The target was a DUF327 domain-containing protein from Bacillaceae.

Target sequence: MKINQDIRIAADKQNIRHQEAPSSAGSFRNAVLKESGQMKVSQLNQMIAELEAAGSRLSRSRNFQDLAKVKGLVKKIVQEAVDYGMQLKESKSWDYQGNSRSHKLIEQIDDKLIVLTEDLVKKEKTAIDILGTVGEIKGMLVNLYI

Starting antibody Fv, numbered sequentially along each chain: VH: QVQLQESGPGLVAPSQSLSITCTVSGFPLTNFSMNWVRQPPGKGLEWLGMIRSSGKTYYNSALKSRLSISKDNSKSQVFLKMNSLHTDDTARYYCARYTILGMDYWGQGTTLTVSS VL: DIVLTQSPASLSASVGETVTITCRASGNFVVDLAWYQQKQGKSPQLLVYSAFLLADGVPSRFSGSGSGTQYSLKINSLQPEDFGSYYCQHQWGYPWTFGGGTKLEIK

Here is the predicted structure of the unmutated complex.
Amino acid sequence: MKINQDIRIAADKQNIRHQEAPSSAGSFRNAVLKESGQMKVSQLNQMIAELEAAGSRLSRSRNFQDLAKVKGLVKKIVQEAVDYGMQLKESKSWDYQGNSRSHKLIEQIDDKLIVLTEDLVKKEKTAIDILGTVGEIKGMLVNLYI
Amino acid sequence: QVQLQESGPGLVAPSQSLSITCTVSGFPLTNFSMNWVRQPPGKGLEWLGMIRSSGKTYYNSALKSRLSISKDNSKSQVFLKMNSLHTDDTARYYCARYTILGMDYWGQGTTLTVSS
Amino acid sequence: DIVLTQSPASLSASVGETVTITCRASGNFVVDLAWYQQKQGKSPQLLVYSAFLLADGVPSRFSGSGSGTQYSLKINSLQPEDFGSYYCQHQWGYPWTFGGGTKLEIK
Repeated sequence: MKINQDIRIAADKQNIRHQEAPSSAGSFRNAVLKESGQMKVSQLNQMIAELEAAGSRLSRSRNFQDLAKVKGLVKKIVQEAVDYGMQLKESKSWDYQGNSRSHKLIEQIDDKLIVLTEDLVKKEKTAIDILGTVGEIKGMLVNLYI
Repeated sequence: QVQLQESGPGLVAPSQSLSITCTVSGFPLTNFSMNWVRQPPGKGLEWLGMIRSSGKTYYNSALKSRLSISKDNSKSQVFLKMNSLHTDDTARYYCARYTILGMDYWGQGTTLTVSS
Repeated sequence: DIVLTQSPASLSASVGETVTITCRASGNFVVDLAWYQQKQGKSPQLLVYSAFLLADGVPSRFSGSGSGTQYSLKINSLQPEDFGSYYCQHQWGYPWTFGGGTKLEIK
């Protein structure tokens, strides 16, 4: 006689919109691991919001202190996104060909930080131009961890 | 496994030119920027220049007229050329991989002596 | 070009002590500042990036701080493996430059 339903424990019901493989043997450990991953993504999303706020301040102030804060946040988000990617793969080797797309994206982000620095000192660049560059960096950063 | 190894002539006469090669493995040069840094005996580190993954280069201001950095992505090699050598160019020469976070992997360096 | 002035140039300390190394930038801007450790006869290793953030695998007894043109590297509870030279380095704009270095010796 087969069990009529392989019903997941109640914790799994609240995580249906994510890829999950219901399992009777490890469901509470899987829920803890999934919740840990959701906390990391939530942390990264919060850091993205902080970057948006810092970028808005930079566009108005155009001072080097605010630029350094933007750059620091970008680099921290990159480090956290890399740590998250290694956690998902259970790997300590993030550098090899399996991560080529992410490494190219990181290099592009670094290039955009140079553009942002140049935009800050160019008289013809406006607050809208600076916000646009920050927006491009934000988009690239989100792509590192989604 | 990421590895970087510098190779060069060891000993060169003044007024001659230098060519040092950095051979890398474990990562593609199309994804990373590469730096050259030197250290005279008993002295500190001096940044010489960088080649971006795109091929764009940047140089130490004081040395710019004598430096050229290039690479061959297919051979996984980065090249440092320096003209008009002087005895003050005696140093250990390092190549280093850069990510947005910093120079995370360095070669062991190769020693250049400029002497008659 | 940005000049980075480290102090002290050399420092003697005992295992278990806390030491602080400083790096002062010319000009009045905030920089992307990194700290590197170089043990004798070895290649440099990245310790700190963005003035505050530890590189992967760096012990928590290391910490970076600072703002404006003044930055510090602090080593709490000094260990035998911490002796060597320390360099600050900026990545703000080109050219990049290193500080003159601080040699940390065992007392």

All structures were computed, and every change in binding reflects a prediction for that variant rather than a measurement.

## Trial 1: CDR-H2 and CDR-L1

With heavy-chain Arg52Asn and light-chain Phe29Met and Val30Asn, predicted binding deteriorated sharply. Arg52 had formed salt bridges with the target's Glu107, Asp110 and Asp111, while Phe29 had rested on its Phe64, and Val30 on Gln65 and Ala68. The variant found no reliable pose. A short, neutral asparagine probably could not serve that acidic cluster, though the replacements were not separated.

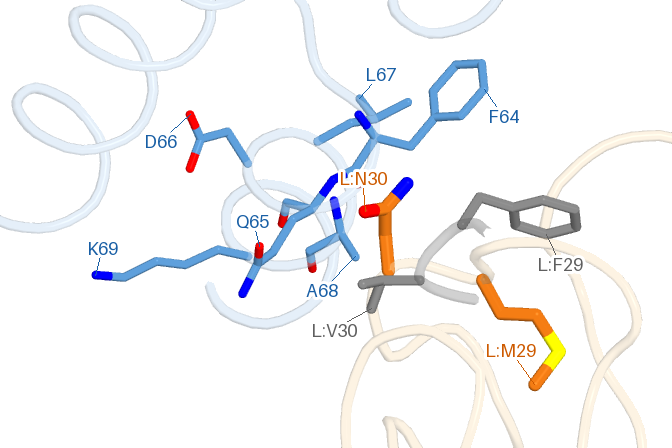
Light-chain Val30Asn and Phe29Met near target Phe64, Gln65 and Ala68, with old side chains gray, new ones orange and target residues blue. The close-ups each come from a single predicted structure, whose polar contacts are dashed; the text counts only contacts that most of the models share.

## Trial 2: CDR-H1 and CDR-L2

Once the binder acquired heavy-chain Phe32Ile and light-chain Leu53Ile, the modelled complex was about as stable as before. The isoleucines preserved the respective contacts with target His103 and Lys76, suggesting that both sites accepted other hydrophobic shapes. Neither was kept.

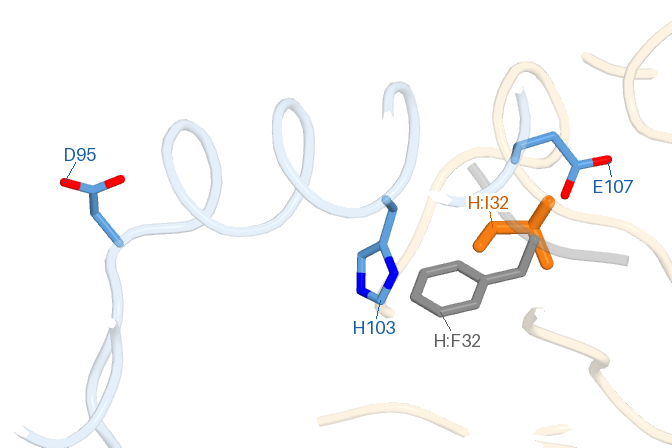
Heavy-chain Phe32Ile near target Asp95, His103 and Glu107.

## Trial 3: CDR-H1

Heavy-chain Asn31Ile was a predicted impairment. Asparagine had hydrogen-bonded to target Ser100 and lain against His103 and Lys104. Isoleucine met Val82 and Ile106 instead, in a shifted pose. Heavy-chain Ser33 and the Ser53 backbone lost hydrogen bonds to target Glu107, although Ser54 gained some. The polar amide had probably helped hold the loop in register.

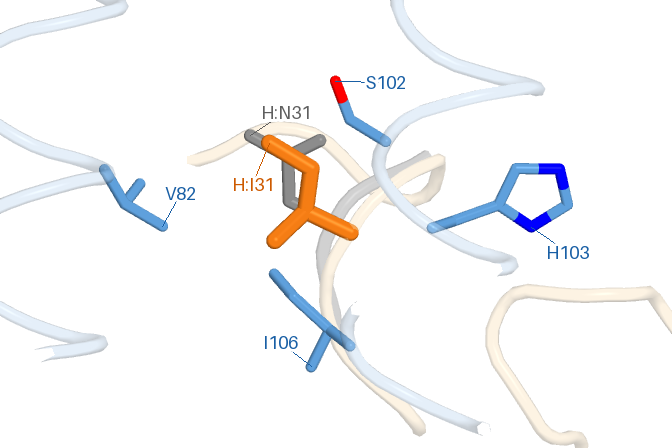
Heavy-chain Asn31Ile with target Val82, His103 and Ile106.

## Trial 4: CDR-H2 and CDR-L1

Computed binding after heavy-chain Arg52Gln and light-chain Asp32Phe fell steeply. Besides Arg52's bridges to the acidic cluster, the pair removed Asp32's salt bridges to target Lys71 and Lys75, and no dependable pose emerged. Either lost charge could have been responsible.

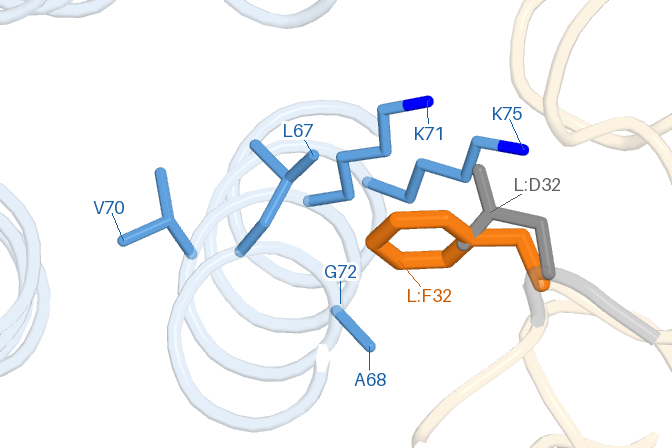
Light-chain Asp32Phe near target Lys71 and Lys75.

## Trial 5: CDR-H3 and CDR-L1

Given heavy-chain Ile100Gln and light-chain Asp32Lys, the complex was predicted to be far less stable. Ile100 had nestled among the target's Lys75, Val78, Ile106, Ile109, Asp110 and Leu113, its backbone hydrogen-bonded to Lys75. The variant could not be placed with confidence. A polar amide in this largely hydrophobic pocket and a positive charge facing two target lysines were both plausible causes.

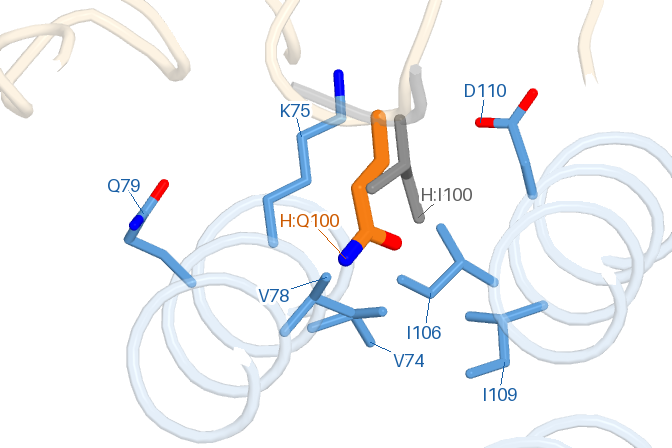
Heavy-chain Ile100Gln among target Lys75, Val78, Ile106 and Ile109.

## Trial 6: CDR-H2 and CDR-L2

Heavy-chain Arg52Lys with light-chain Ser50Asp brought a large predicted impairment. Ser50 had only grazed the target, whereas Asp50 made a salt bridge with its Lys75. However, the pose moved, and Lys52 merely leaned on target Glu107, without any of arginine's bridges. The new ion pair apparently did not make up for those lost.

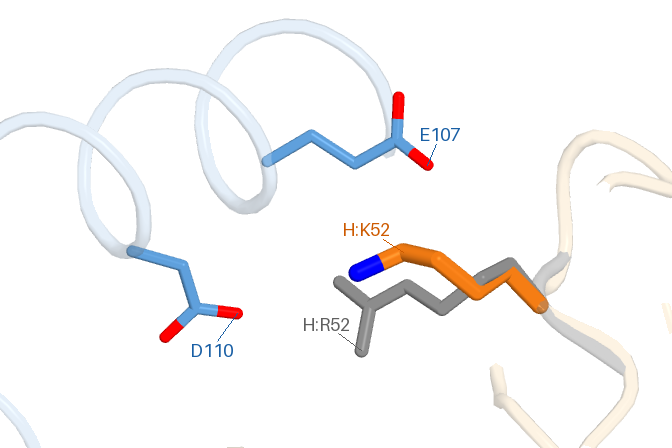
Heavy-chain Arg52Lys beside target Glu107 and Asp110.

## Trial 7: CDR-H3 and CDR-L3

Modelled binding deteriorated greatly after heavy-chain Ile100Tyr and light-chain Gln91Glu. Ile100 had filled the hydrophobic pocket and Gln91 had hydrogen-bonded to target Lys75, but the variant had no trustworthy pose. Glutamate could in principle pair with lysine, so tyrosine's bulk was the likelier, though unproven, problem.

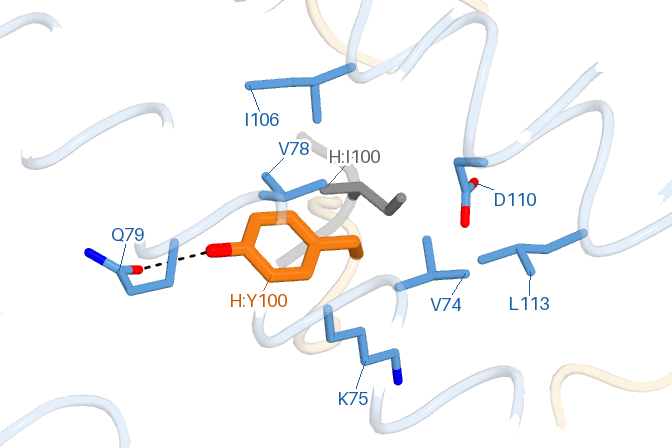
Heavy-chain Ile100Tyr among target Val78, Ile106 and Leu113.

## Trial 8: CDR-H3

With heavy-chain Ile100Leu alone, the computed complex was less stable. Leucine kept most pocket contacts but lost target Ile109 and the backbone hydrogen bond to Lys75. Nearby, heavy-chain Tyr98 let go of target Asp110. Since these side chains are isomers, the pocket seemed to select for shape as well as hydrophobicity. The starting sequence remained the working design.

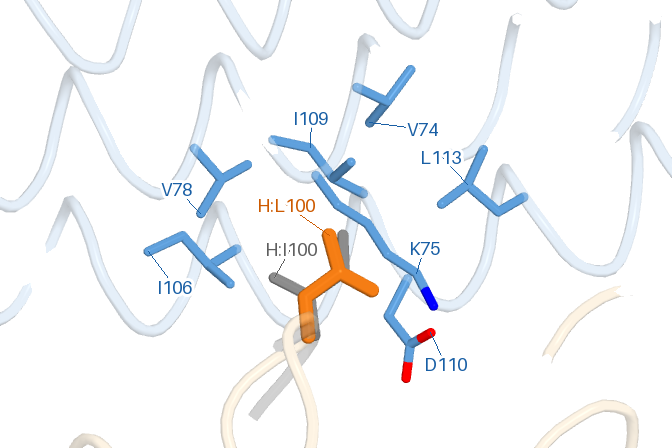
Heavy-chain Ile100Leu among target Lys75, Val78, Ile109 and Leu113.

## Trial 9: CDR-L2

Light-chain Leu53Tyr was a predicted improvement. Leucine had touched only target Lys76, while tyrosine also covered Gly72, where the absence of a side chain presumably left room for a ring. Light-chain Tyr49 gained contact with target Lys76, and the Leu54 backbone a hydrogen bond to Gln79, although light-chain Val30 and Tyr94 each lost a contact. This became the working design.

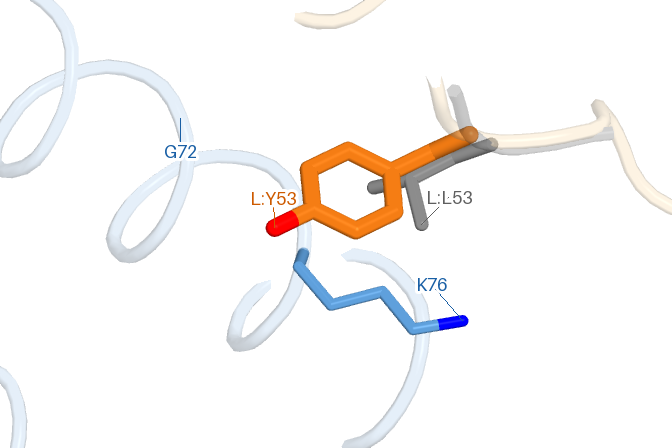
Light-chain Leu53Tyr against target Gly72 and Lys76.

## Trial 10: CDR-H1, CDR-L2 and CDR-L3

After heavy-chain Phe32Leu and light-chain Ala55Met and Gly93Leu, predicted binding improved. Leu32 preserved the contact with target His103. Ala55 had brushed target Gln79, whereas Met55 reached Gln5. Leu93 settled against target Val121, where glycine had made no lasting contact. Added hydrophobic packing may have outweighed the loss of light-chain Gln91's hydrogen bond to target Lys75, but no replacement could be credited individually. All three entered the working design.

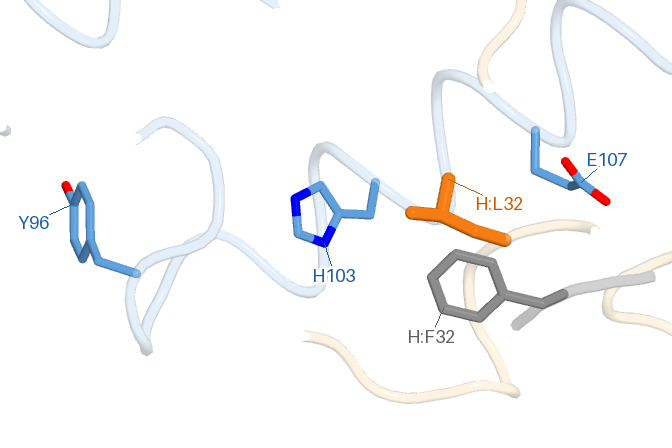
Heavy-chain Phe32Leu near target Tyr96, His103 and Glu107.

## Trial 11: CDR-L3

With light-chain Tyr94Arg, the complex was expected to be about as stable as before. Arginine lay against target Ile114, as tyrosine had intermittently done, and formed no salt bridge with nearby Glu118. The unpaired charge seemed to add nothing and was not retained.

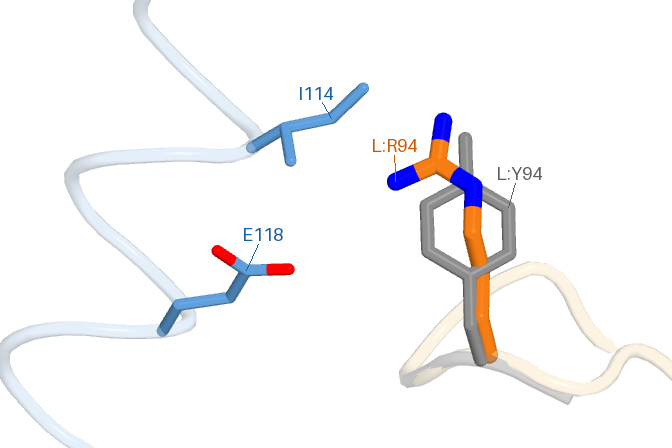
Light-chain Tyr94Arg near target Ile114 and Glu118.

## Trial 12: CDR-H2, CDR-L1 and CDR-L2

Heavy-chain Arg52Lys with light-chain Phe29Leu and Tyr53Asp amounted to a predicted impairment. This time Lys52 kept the bridges to the acidic cluster, and neither residue at light-chain 29 held a consistent contact. Asp53 formed a salt bridge with target Lys76 but left Gly72 uncovered. The pose shifted, and heavy-chain Ile100 lost its backbone bond to target Lys75. Losing the ring may have mattered, though that was not isolated, and the working design stood.

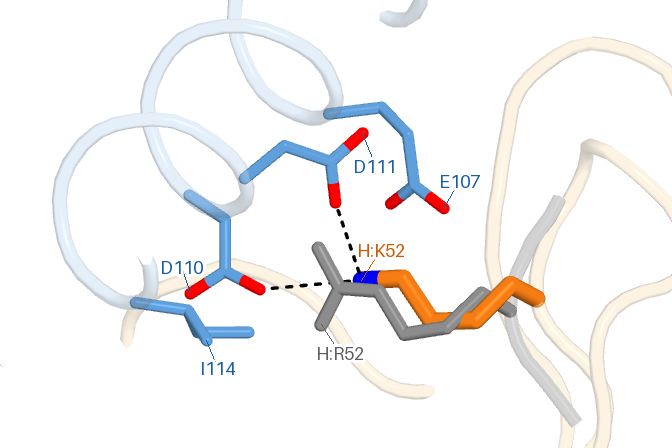
Heavy-chain Arg52Lys with target Glu107, Asp110 and Asp111.

## Trial 13: CDR-H1

Computed binding remained comparable after heavy-chain Gly26Pro. Proline touched target Gln97, where glycine had had no regular partner. This peripheral contact apparently contributed little, and the replacement was dropped.

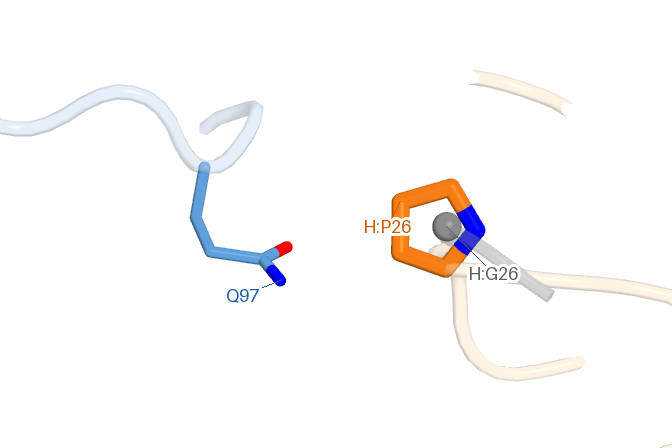
Heavy-chain Gly26Pro beside target Gln97.

## Trial 14: CDR-L1

With light-chain Val30Ala and Val31Ser, the modelled complex became more stable. Val30 had by now lost steady contact, but Ala30 fitted against target Phe64, Leu67 and Ala68. Ser31, like valine, only skimmed Ala68. Light-chain Asn28 gained contact with target Phe64, and Leu93 with Thr117. The smaller side chains probably let the loop sit closer to the helix, and both joined the working design.

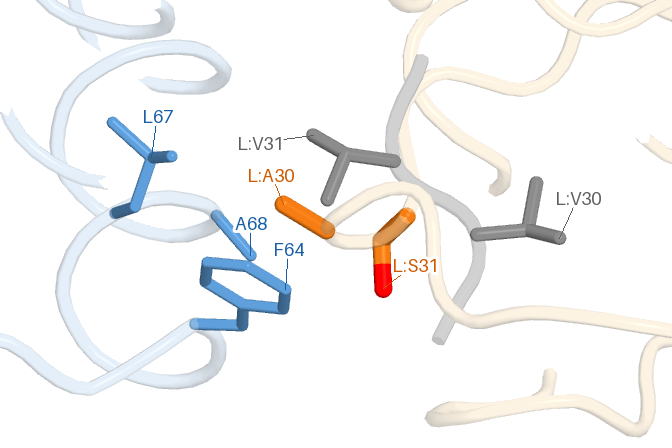
Light-chain Val30Ala and Val31Ser near target Phe64, Leu67 and Ala68.

## Trial 15: CDR-H3 and CDR-L2

Heavy-chain Tyr105His with light-chain Leu54Thr was predicted to make little difference. Histidine gave up only a glancing contact with target Asp95. Threonine kept the hydrogen bond to target Gln79, which came from the backbone and so needed no particular side chain. Neither was adopted.

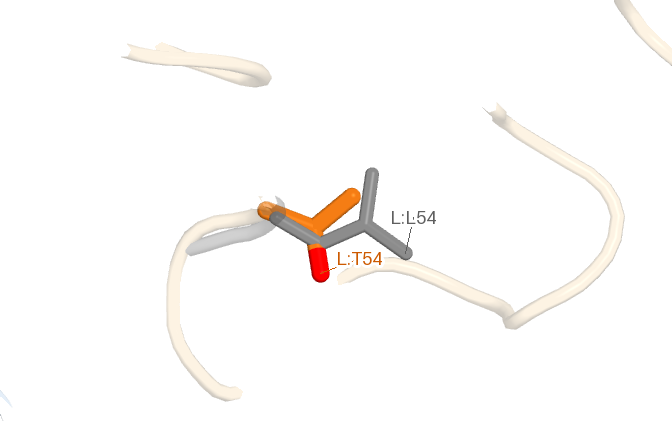
Light-chain Leu54Thr, with no target residue close enough to be drawn.

## What the predictions favored

The best design came from trial 14 and was predicted to bind far better than the start, with a confidently modelled interface. It carried heavy-chain Phe32Leu and light-chain Val30Ala, Val31Ser, Leu53Tyr, Ala55Met and Gly93Leu.

Final sequence: VH: QVQLQESGPGLVAPSQSLSITCTVSGFPLTNLSMNWVRQPPGKGLEWLGMIRSSGKTYYNSALKSRLSISKDNSKSQVFLKMNSLHTDDTARYYCARYTILGMDYWGQGTTLTVSS VL: DIVLTQSPASLSASVGETVTITCRASGNFASDLAWYQQKQGKSPQLLVYSAFYLMDGVPSRFSGSGSGTQYSLKINSLQPEDFGSYYCQHQWLYPWTFGGGTKLEIK

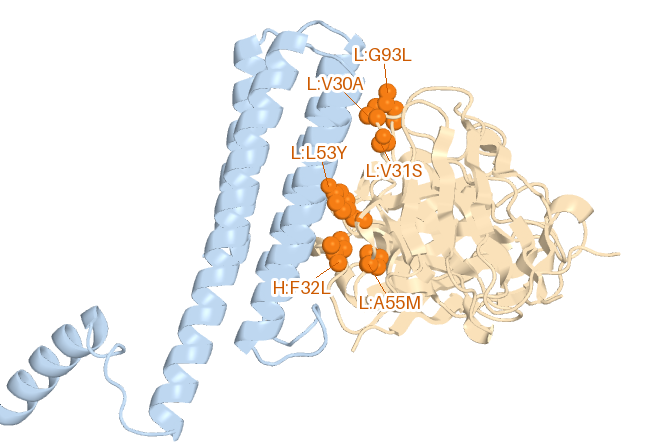
The final complex, with the target pale blue, the binder pale orange and side chains differing from the start as orange spheres.

The predictions favored a hydrophobic anchor flanked by complementary charges. Heavy-chain Ile100 suited the pocket lined by target Val78, Ile106, Ile109 and Leu113, where even leucine fell short. Heavy-chain Arg52 engaged target Glu107, Asp110 and Asp111, while light-chain Asp32 paired with Lys71 and Lys75. Every variant lacking either charged residue fared worse, though always alongside other replacements. Heavy-chain 31 did better with asparagine, bonded to target Ser100, than with isoleucine.

Around that core, the models favored close packing: an aromatic ring at light-chain 53 over target Gly72 and Lys76, small residues at light-chain 30 and 31 near target Ala68, and leucine at light-chain 93 against target Thr117 and Val121. Only the ring's benefit was shown alone. Heavy-chain 32 tolerated several hydrophobic side chains.

The predictions argued against reshaping the anchor, neutralizing or reversing the flanking charges, and trading established contacts for a new salt bridge at the edge.